Fitting a helical minibinder to a hemerythrin-like protein

How does a small binder hold a surface that mixes greasy side chains with charges of both signs? That is the problem posed by this site on a hemerythrin-like domain-containing protein from Gammaproteobacteria. Its helices present methionines and threonines among lysines, arginines and acids, while proline-containing loops alongside expose their backbone. A binder must cover the nonpolar parts and replace the water it displaces from the polar ones. All structures and outcomes here are model predictions, and experiments might tell a different story.

The target sequence: MPDFPFPQPAPGFDDPLGLLRACHMRMLMHCSTLEKLPAQIDAGKQAELQETVEKIRHYFNTAAHLHHQDEERDLFPLLEEQSPDFNAAVRELSAQHPELESAWRELDARLAELDRIDDSAALDARIRAFTNAYRQHIQHEEQKVLMPAEQALNDADRKRLGRAMARRRNVAEDALPDSLK

The starting binder, 67 residues long: MSDELIQYIVLLFRYIIQYRRLKDDDDDDDDDDDARARENRERIIRVKEIIEDLFASLFILILEELN

Modelled complex:
């Protein structure tokens, strides 16, 4: 049974909460794939793993970072404007982002030399520490932030969030649908 | 074939179908500078990335089945 929810249709910047949930789905999927690497390394499959590992490394080095910025710079402040009930969760989750990114950098350094790994148990322990922390982080964000945000954010709030996420990705404002302008 | 592998294959087909629908809508729009058409192309890019991620995950699951 997969460890992540089934995906929904691909949302656009006019559905910014949906975009954030889609990123969580990708993160959970990659976490599950990472956890399978040590068994494949034990089976001597390092050469076959190279492309998959590079894909995962690319995702966590690029898109995952943008996701954390979407939350820290746009979503979390917007929620704090709506209600102080978000303050404790936002503070906790914001503090976890640099910890997850630091843990990723350490794991990434090992994955960059996949063919030199000879201790699959040590790799497995590092992977599990990373993926367990990431899963707990995502679960708390879904429960304490994203689910309540569906009720707390009105249409103007969602437009503001979607525009910010688009700007972060260099989507020019004149390329956005009229509903976001 | 494991339940996890089947679920990823089902997900892959759902995203491929959505990719084709988005591509069909984009191909029918003669105004490439329309803001709606540009946003749709961004959706196409995101769906393609998810499809690529699913292929990467499926590859590892297939290796598991062959072991």
């Amino acid at each position: 049974m997969p460890d992540f929810p089934f995906p929904q249709p691909a949302p656009g910047f006019d559905d910014p909460l949906g975009l954030l949930r889609a990123c969580h789905m990708r993160m959970l999927m990659h976490c599950s794939t990472l956890e399978k690497l040590p068994a494949q390394i034990d089976a001597g499959k390092q050469a076959e793993l190279q492309e998959t590992v590079e894909k995962i490394r690319h995702y966590f080095n690029t898109a995952a970072h943008l996701h954390h910025q979407d939350e820290e710079r746009d979503l979390f402040p917007l929620l704090e404007e709506q209600s102080p009930d978000f303050n404790a969760a936002v503070r906790e989750l914001s503090a976890q982002h640099p910890e997850l990114e630091s843990a990723w950098r350490e794991l990434d350094a090992r994955l960059a030399e996949l063919d030199r790994i000879d201790d699959s148990a040590a790799l497995d322990a590092r992977i599990r520490a990373f993926t367990n922390a990431y899963r707990q982080h995502i679960q708390h964000e879904e429960q304490k932030v994203l689910m309540p945000a569906e009720q707390a954010l009105n249409d103007a709030d969602r437009k503001r969030l979607g525009r910010a996420m688009a700007r972060r990705r260099n989507v020019a404002e004149d390329a956005l649908p009229d509903s976001l302008k | 074939m494991s339940d996890e592998l089947i679920q990823y294959i089902v997900l892959l087909f759902r995203y491929i179908i959505q990719y084709r629908r988005l591509k069909d809508d984009d191909d029918d729009d003669d105004d490439d500078d329309d803001a709606r058409a540009r946003e749709n192309r961004e959706r196409i890019i995101r769906v393609k990335e998810i499809i690529e991620d699913l292929f990467a995950s499926l590859f590892i699951l297939i290796l598991e089945e062959l072991n």

The binder has two helices. The first lies near the target's N-terminal loop, Met29 and Lys36. The second runs from the target's C-terminal region, past Arg26 and Met29, to Glu48 and Thr52. Every mutation below is in the binder, and each mutant is built on and compared with the best design so far.

1. Suppose R46L, E52R, I60N and L61F are introduced together. What happens to binding? Probably little change at all. Leu46 still touches the target's Pro11 but lacks the arginine's hydrogen bond to that backbone. Asn60 only grazes the target's Thr33, Lys36 and Thr52, where isoleucine rested closely. Phe61 takes over the leucine's contact with Lys36, and Arg52 finds no lasting partner. The contacts look thinner, so they do not explain the even result. The starting design stays.

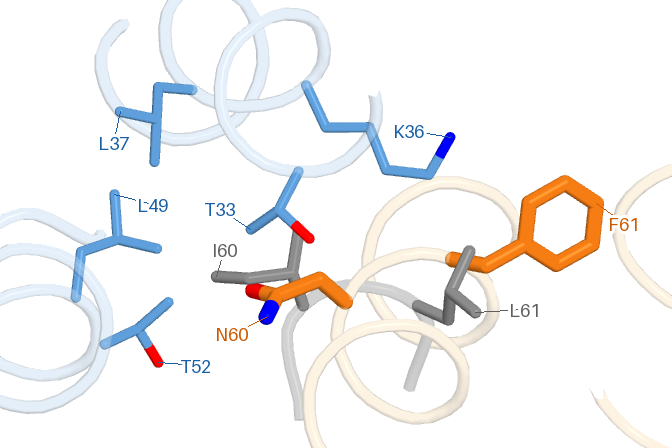
I60N and L61F near the target's Thr33, Lys36, Leu49 and Thr52, with old side chains in gray, new ones in orange and target residues in blue. Only one of the repeated predictions is pictured each time, with dashes for its possible hydrogen bonds; a bond that most other predictions lack is treated as absent in the text.

2. Should we worry that E4G, F59L, E64N and N67L might wreck binding? Yes, it is predicted to worsen sharply, and the mutant cannot be placed reliably on the target. Before the change, the binder's Glu4 and Glu64 form salt bridges with the target's Lys36, Phe59 leans on its Glu48, and Asn67 sits at the fringe. Stripping the acids from around that lysine is a plausible cause, and glycine may also loosen the first helix, but no single mutation can be blamed.

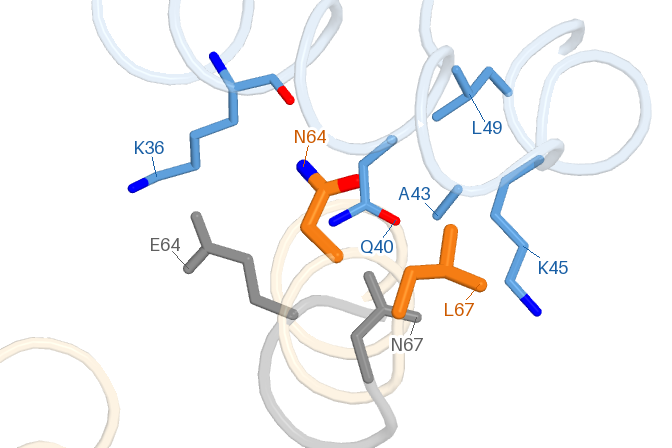
E64N and N67L, with the mutant laid onto the earlier design's pose, near the target's Lys36, Gln40, Ala43 and Lys45.

3. Does V10E undermine what the best design so far already does well? No, it is predicted to build on it. Val10, in the first helix, has no persistent contact with the target, whereas Glu10 reaches the target's Phe4. Its methylene groups can lie against an aromatic ring while its charged tip stays in water. That may help, although so modest a contact is an uncertain explanation. V10E is carried forward.

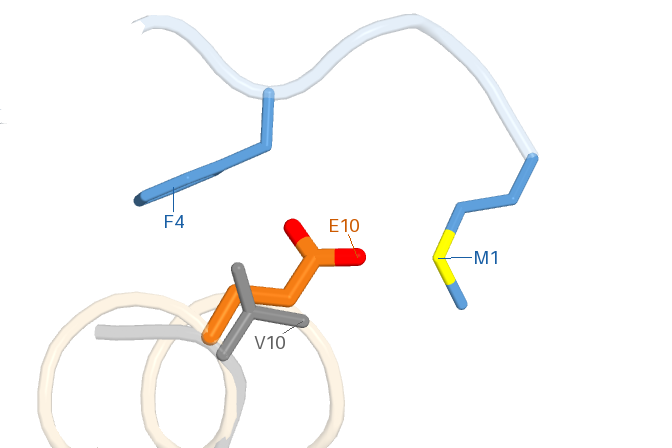
V10E beside the target's Met1 and Phe4.

4. What if we introduce L11Q, R38K, L54Y and I60V? Binding would likely stay much the same. The binder's position 11 trades contact with the target's Phe4 for a faint one with Met25. Lys38 keeps the salt bridge to Asp174, Tyr54 still covers Met29, and Val60 fits the same patch as isoleucine. Elsewhere, the binder's Ala56 settles against the target's Thr52 and Lys55, while its Glu49 loses a salt bridge to Arg26. Most replacements inherit the old job, which may explain the tie. None is kept.

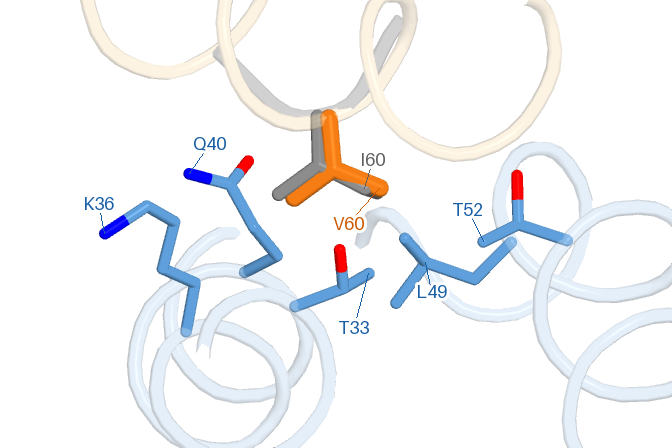
I60V among the target's Thr33, Lys36, Gln40, Leu49 and Thr52.

5. Is there reason to fear for binding with R46K? Yes, the prediction is weaker binding. The binder's Arg46 donates a hydrogen bond to the backbone of the target's Pro11 and lies against Leu19. Lysine does neither, and its positive charge ends up near the target's Arg26. Since leucine was tolerated here in the first mutant, repulsion seems a likelier cause than the missing bond alone. Arginine stays.

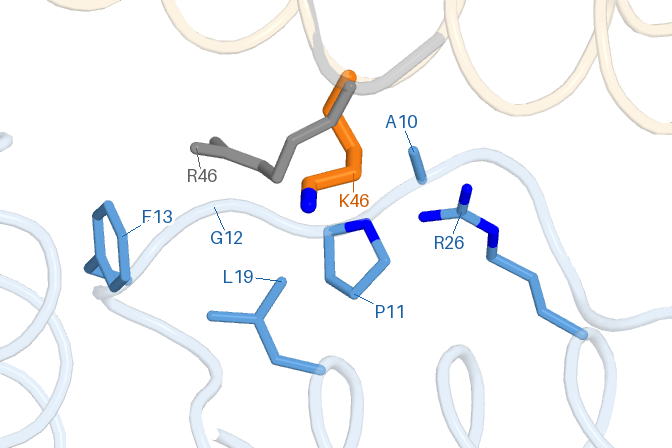
R46K near the target's Pro11, Leu19 and Arg26.

6. Does I60Q undercut the hold of the best design so far? Yes, the predicted loss is large, and no trustworthy bound arrangement emerges. The binder's Ile60 nestles among the target's Thr33, Lys36 and Thr52, whose methyl and methylene groups suit a compact hydrocarbon. Polarity alone is an incomplete explanation, because valine and asparagine both appeared here in tolerated combinations. Perhaps glutamine's longer reach leaves its amide with nowhere to fit. Isoleucine is retained.

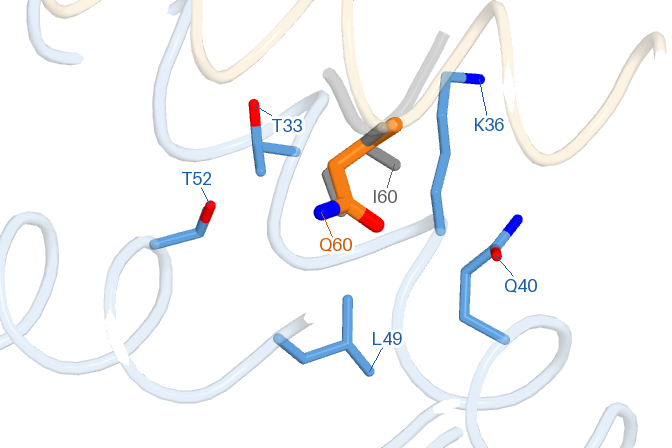
I60Q amid the target's Thr33, Lys36, Gln40, Leu49 and Thr52.

7. Suppose E10Q swaps the newly added acid for an amide. What happens? Predicted binding hardly moves. Gln10 loses touch with the target's Phe4, while farther away the binder's Glu39 picks up the target's Leu176. So neither the negative charge nor the Phe4 contact appears essential. Glutamate and glutamine may both simply suit an exposed helical position better than the branched valine does. Glu10 remains.

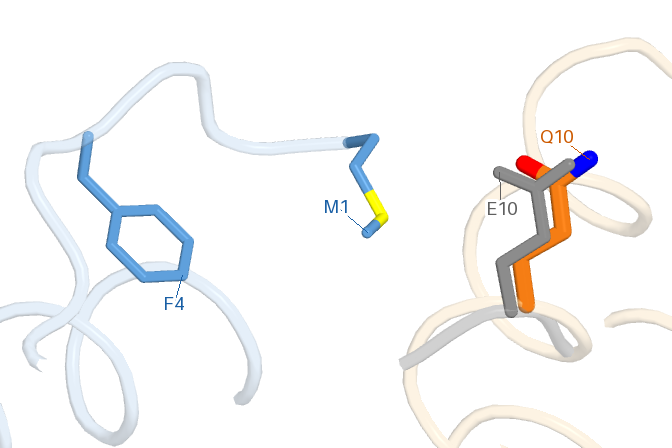
E10Q beside the target's Met1 and Phe4.

8. Might A35G, R43Q, F59L and N67T together spoil binding? No, they seem to leave it alone in the prediction. Gln43 keeps the hydrogen bond to the backbone of the target's Ala10 but gives up arginine's salt bridge to Asp14. Leu59 shifts from the target's Glu48 to Leu49, and positions 35 and 67 remain marginal. The binder's Arg38 also loses its salt bridge, while its Ala56 gains a backbone hydrogen bond to the target's Thr52. Gains may offset losses, and the set is not adopted. F59L is evidently tolerable in this company, which points suspicion toward its companions in the second mutant.

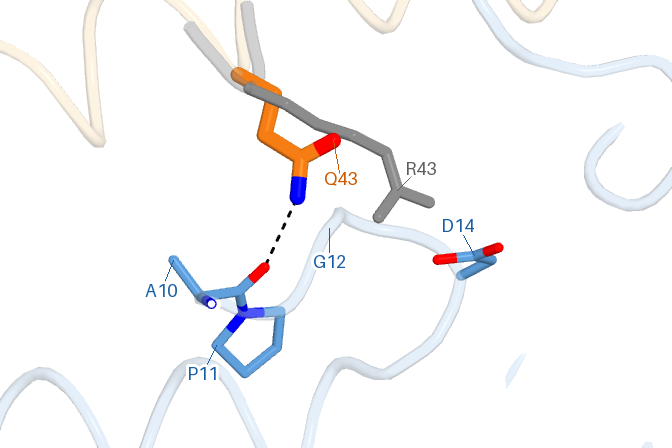
R43Q by the target's Ala10, Pro11, Gly12 and Asp14.

9. Does E39L take away from what already works? No, it is expected to keep pace. The binder's Glu39 touches the target's Pro177 but sits near the like-charged Asp14. Leucine removes that repulsion and keeps the proline contact, yet the backbone hydrogen bond to the target's Ala175 disappears. Either these effects cancel or none matters much. Glu39 stays.

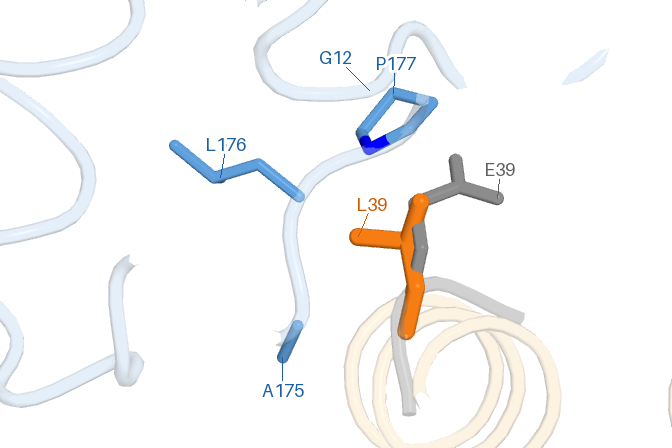
E39L next to the target's Gly12, Ala175, Leu176 and Pro177.

10. Now imagine introducing A56H. How would binding respond? It would likely improve. Ala56, in the second helix, only just reaches the target's Thr52 and Lys55. Histidine lies against both, extends to Glu51 and forms a hydrogen bond with Thr52. The binder's Asp53 also gains a salt bridge to Lys55. A flat ring with polar nitrogens plausibly suits this spot because it fills space while still offering a partner to a hydroxyl. A56H joins V10E in the best design so far.

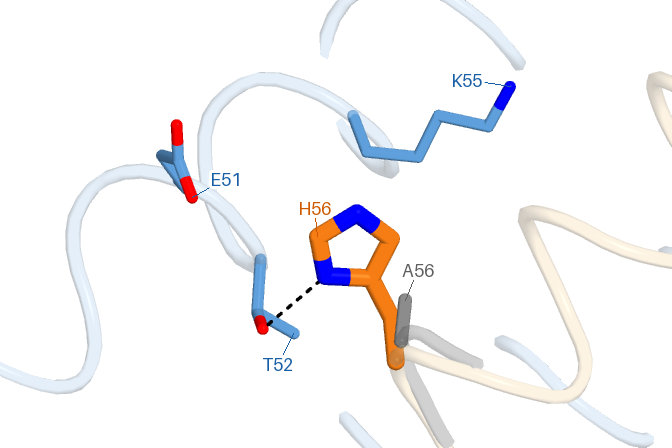
A56H against the target's Glu51, Thr52 and Lys55.

11. Should L63F make us nervous about binding? Yes, it is predicted to become much weaker. The binder's Leu63 brushes the target's Gln40, Glu48 and Leu49. Phenylalanine makes firmer contact with Glu48, but the salt bridge between the binder's Asp53 and the target's Lys55 is lost. The bulky ring might shift this end of the helix, though the contacts do not account for so large a drop. Leucine stays.

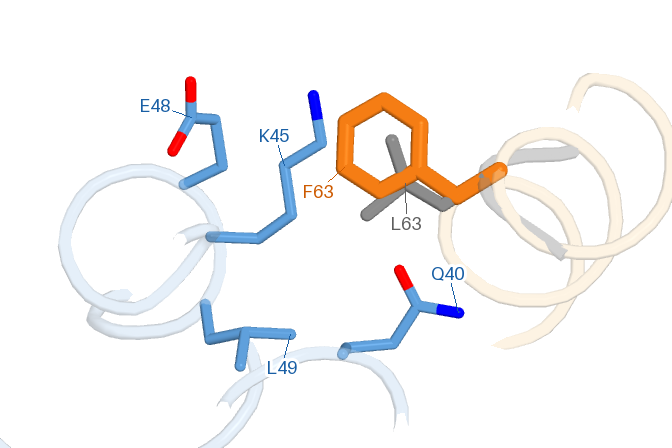
L63F near the target's Gln40, Lys45, Glu48 and Leu49.

12. Does E52D compromise the best design so far? No, predicted binding holds level. The shorter acid still forms the salt bridge that the binder's Glu52 makes with the target's Lys55, presumably because lysine is flexible enough to meet it. The neighboring Asp53 loses its own bridge to that lysine, as it did with L63F, so that loss alone probably cannot explain the previous result. Glu52 is retained.

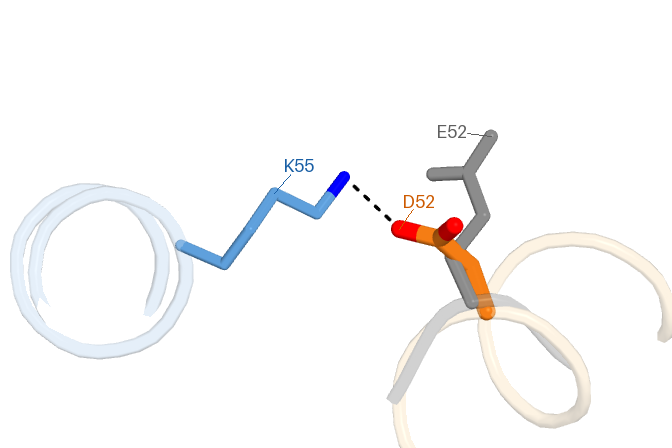
E52D opposite the target's Lys55.

13. Suppose the same position receives E52P instead. What then? Binding would probably weaken a great deal. Proline makes only glancing contact with the target's Lys55, so the salt bridge goes, and the binder's Ile50 slips off the target's Met25. Yet arginine was tolerated here in the first mutant without any such bridge. The likelier trouble is the backbone: proline lacks the amide hydrogen a helix needs and may bend it in the middle of the interface. The mutation is dropped.

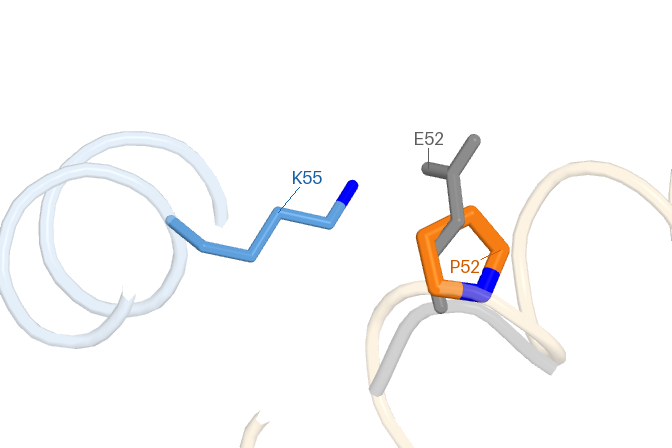
E52P opposite the target's Lys55.

14. Could R46S ruin binding? No, it appears to leave predicted binding about where it is. Serine is too short to keep the arginine's contacts with the target's Pro11 and Leu19, and it makes no lasting new ones. Leucine and serine have now both been tolerated where lysine was not. This supports the inference that a misplaced positive charge near the target's Arg26 costs more than an absent contact. Arg46 stays.

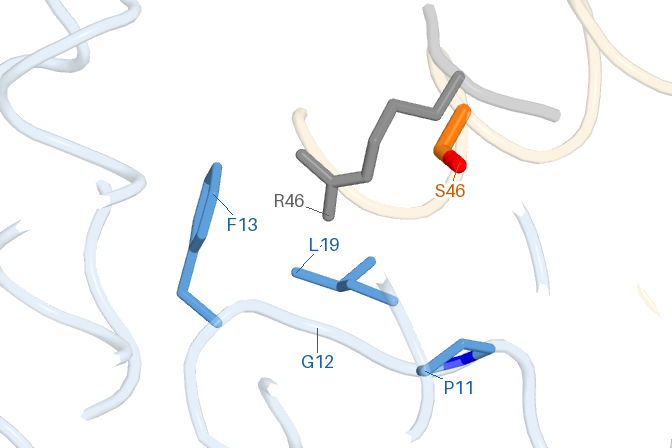
R46S near the target's Pro11, Gly12, Phe13 and Leu19.

15. Does Q18Y erode what the first helix contributes? No, the mutant is predicted to keep up. The binder's Gln18 rests against the target's Pro9 and hydrogen-bonds to the backbone of Ala10. Tyrosine keeps only the proline contact. Aromatic rings often sit well against proline, which may make up for the lost bond. With no advantage, it is not kept.

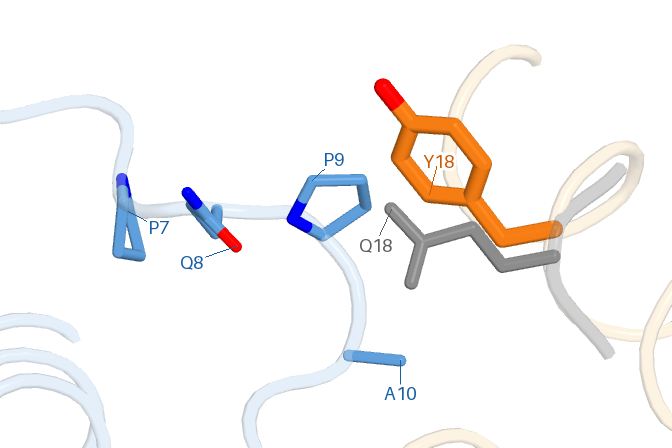
Q18Y along the target's Pro7, Gln8, Pro9 and Ala10.

16. What would E39D do to binding? Probably very little. The shorter Asp39 loses contact with the target's Pro177 and brings its charge close to Asp14. The binder's Glu42 also leaves the target's Val171, while its Asn67 gains a hydrogen bond to Gln40. With leucine and aspartate both tolerated, position 39 seems undemanding. It remains glutamate.

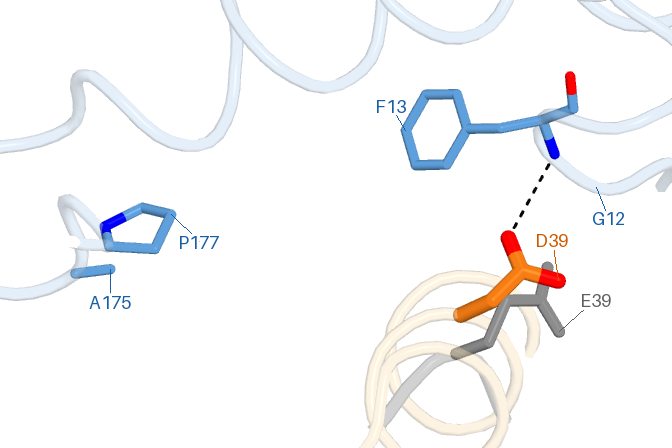
E39D near the target's Gly12, Phe13, Ala175 and Pro177.

17. Should we be concerned that A35S, R38K, E42V and L61S might damage binding? No, together they should enhance it, according to the prediction. Where alanine merely touched the target's Ala175, Ser35 hydrogen-bonds to the backbone of Asp174 and to Lys181. Lys38 preserves the salt bridge to Asp174, and Val42 gives the target's Val171 a nonpolar neighbor in place of an acid. Ser61 replaces leucine's contact with the target's Lys36 with a hydrogen bond. The binder's Glu4 also gains a bond to the target's Ser32, although its Tyr15 and Ile50 lose contact with Met25. Small hydroxyls may suit these polar margins, but the credit belongs to the set, and all four mutations are carried forward.

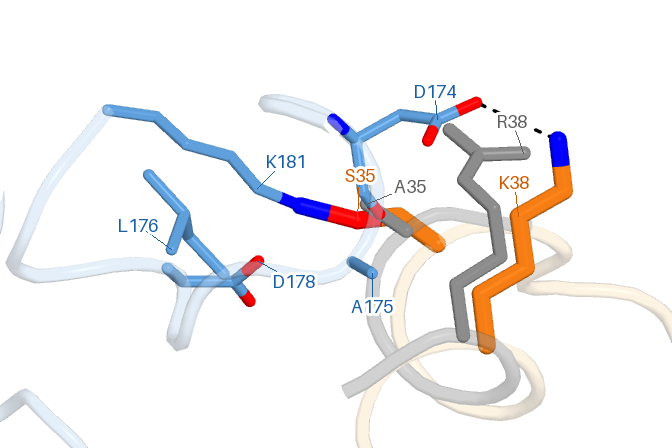
A35S and R38K beside the target's Asp174, Ala175, Leu176, Asp178 and Lys181.

18. Does Y8F undermine what the best design so far does well? Yes, binding is predicted to weaken. The binder's Tyr8 lies against the target's Met29, and phenylalanine fails to hold that contact. The binder's Arg14 and Tyr15 gain contacts with the target's N-terminal loop, but hydrogen bonds from its Glu4 to the target's Ser32 and from its Ser57 to Thr33 vanish. Losing the hydroxyl may let the first helix settle differently, although no bond from that hydroxyl to the target is evident. Tyr8 stays.

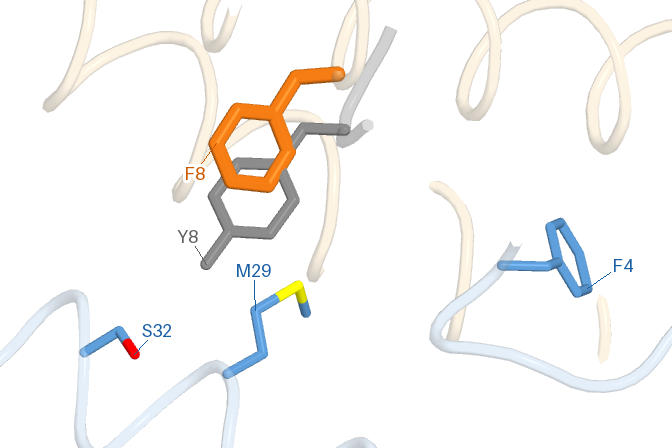
Y8F near the target's Phe4, Met29 and Ser32.

The best design overall is the seventeenth mutant, which carries V10E, A35S, R38K, E42V, A56H and L61S. It is predicted to bind far better than the starting design, with a confidently modelled interface.

Its sequence: MSDELIQYIELLFRYIIQYRRLKDDDDDDDDDDDSRAKENRVRIIRVKEIIEDLFHSLFISILEELN

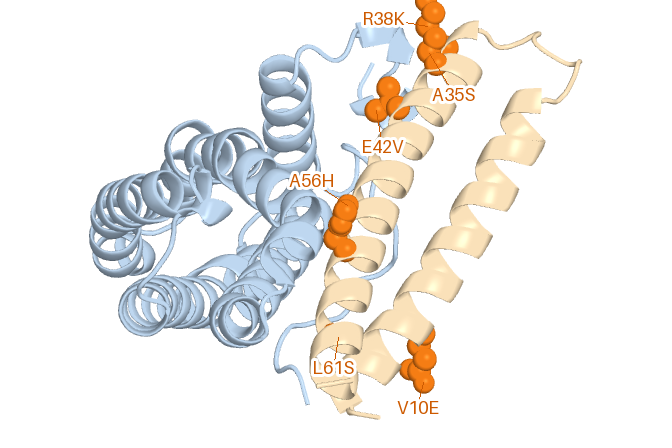
The whole final complex, with the target in pale blue, the binder in pale orange and the side chains that differ from the start as orange spheres.

So what does this target want? The predictions favor a binder whose second helix carries most of the interface, with a compact hydrophobic residue at 60 against the target's Thr33, Lys36 and Thr52, and histidine at 56 beside Glu51, Thr52 and Lys55. Tyrosine at 8 covers the target's Met29, helped by the binder's Leu54 and Ser57. Binder acids face the target's positive charges: 4 and 64 at Lys36, 49 and 53 at Arg26, and 52 and 53 at Lys55, though not every pairing appears essential. Serines at 35 and 61, lysine at 38 and valine at 42 are favored as a group, and position 10 does better with glutamate or glutamine than with valine. Positions 18 and 39 allow some freedom.

The predictions argue against proline at 52, glutamine at 60, phenylalanine at 8 or 63, and lysine at 46 near the target's Arg26. More tentatively, they warn against removing the acids at 4 and 64 together.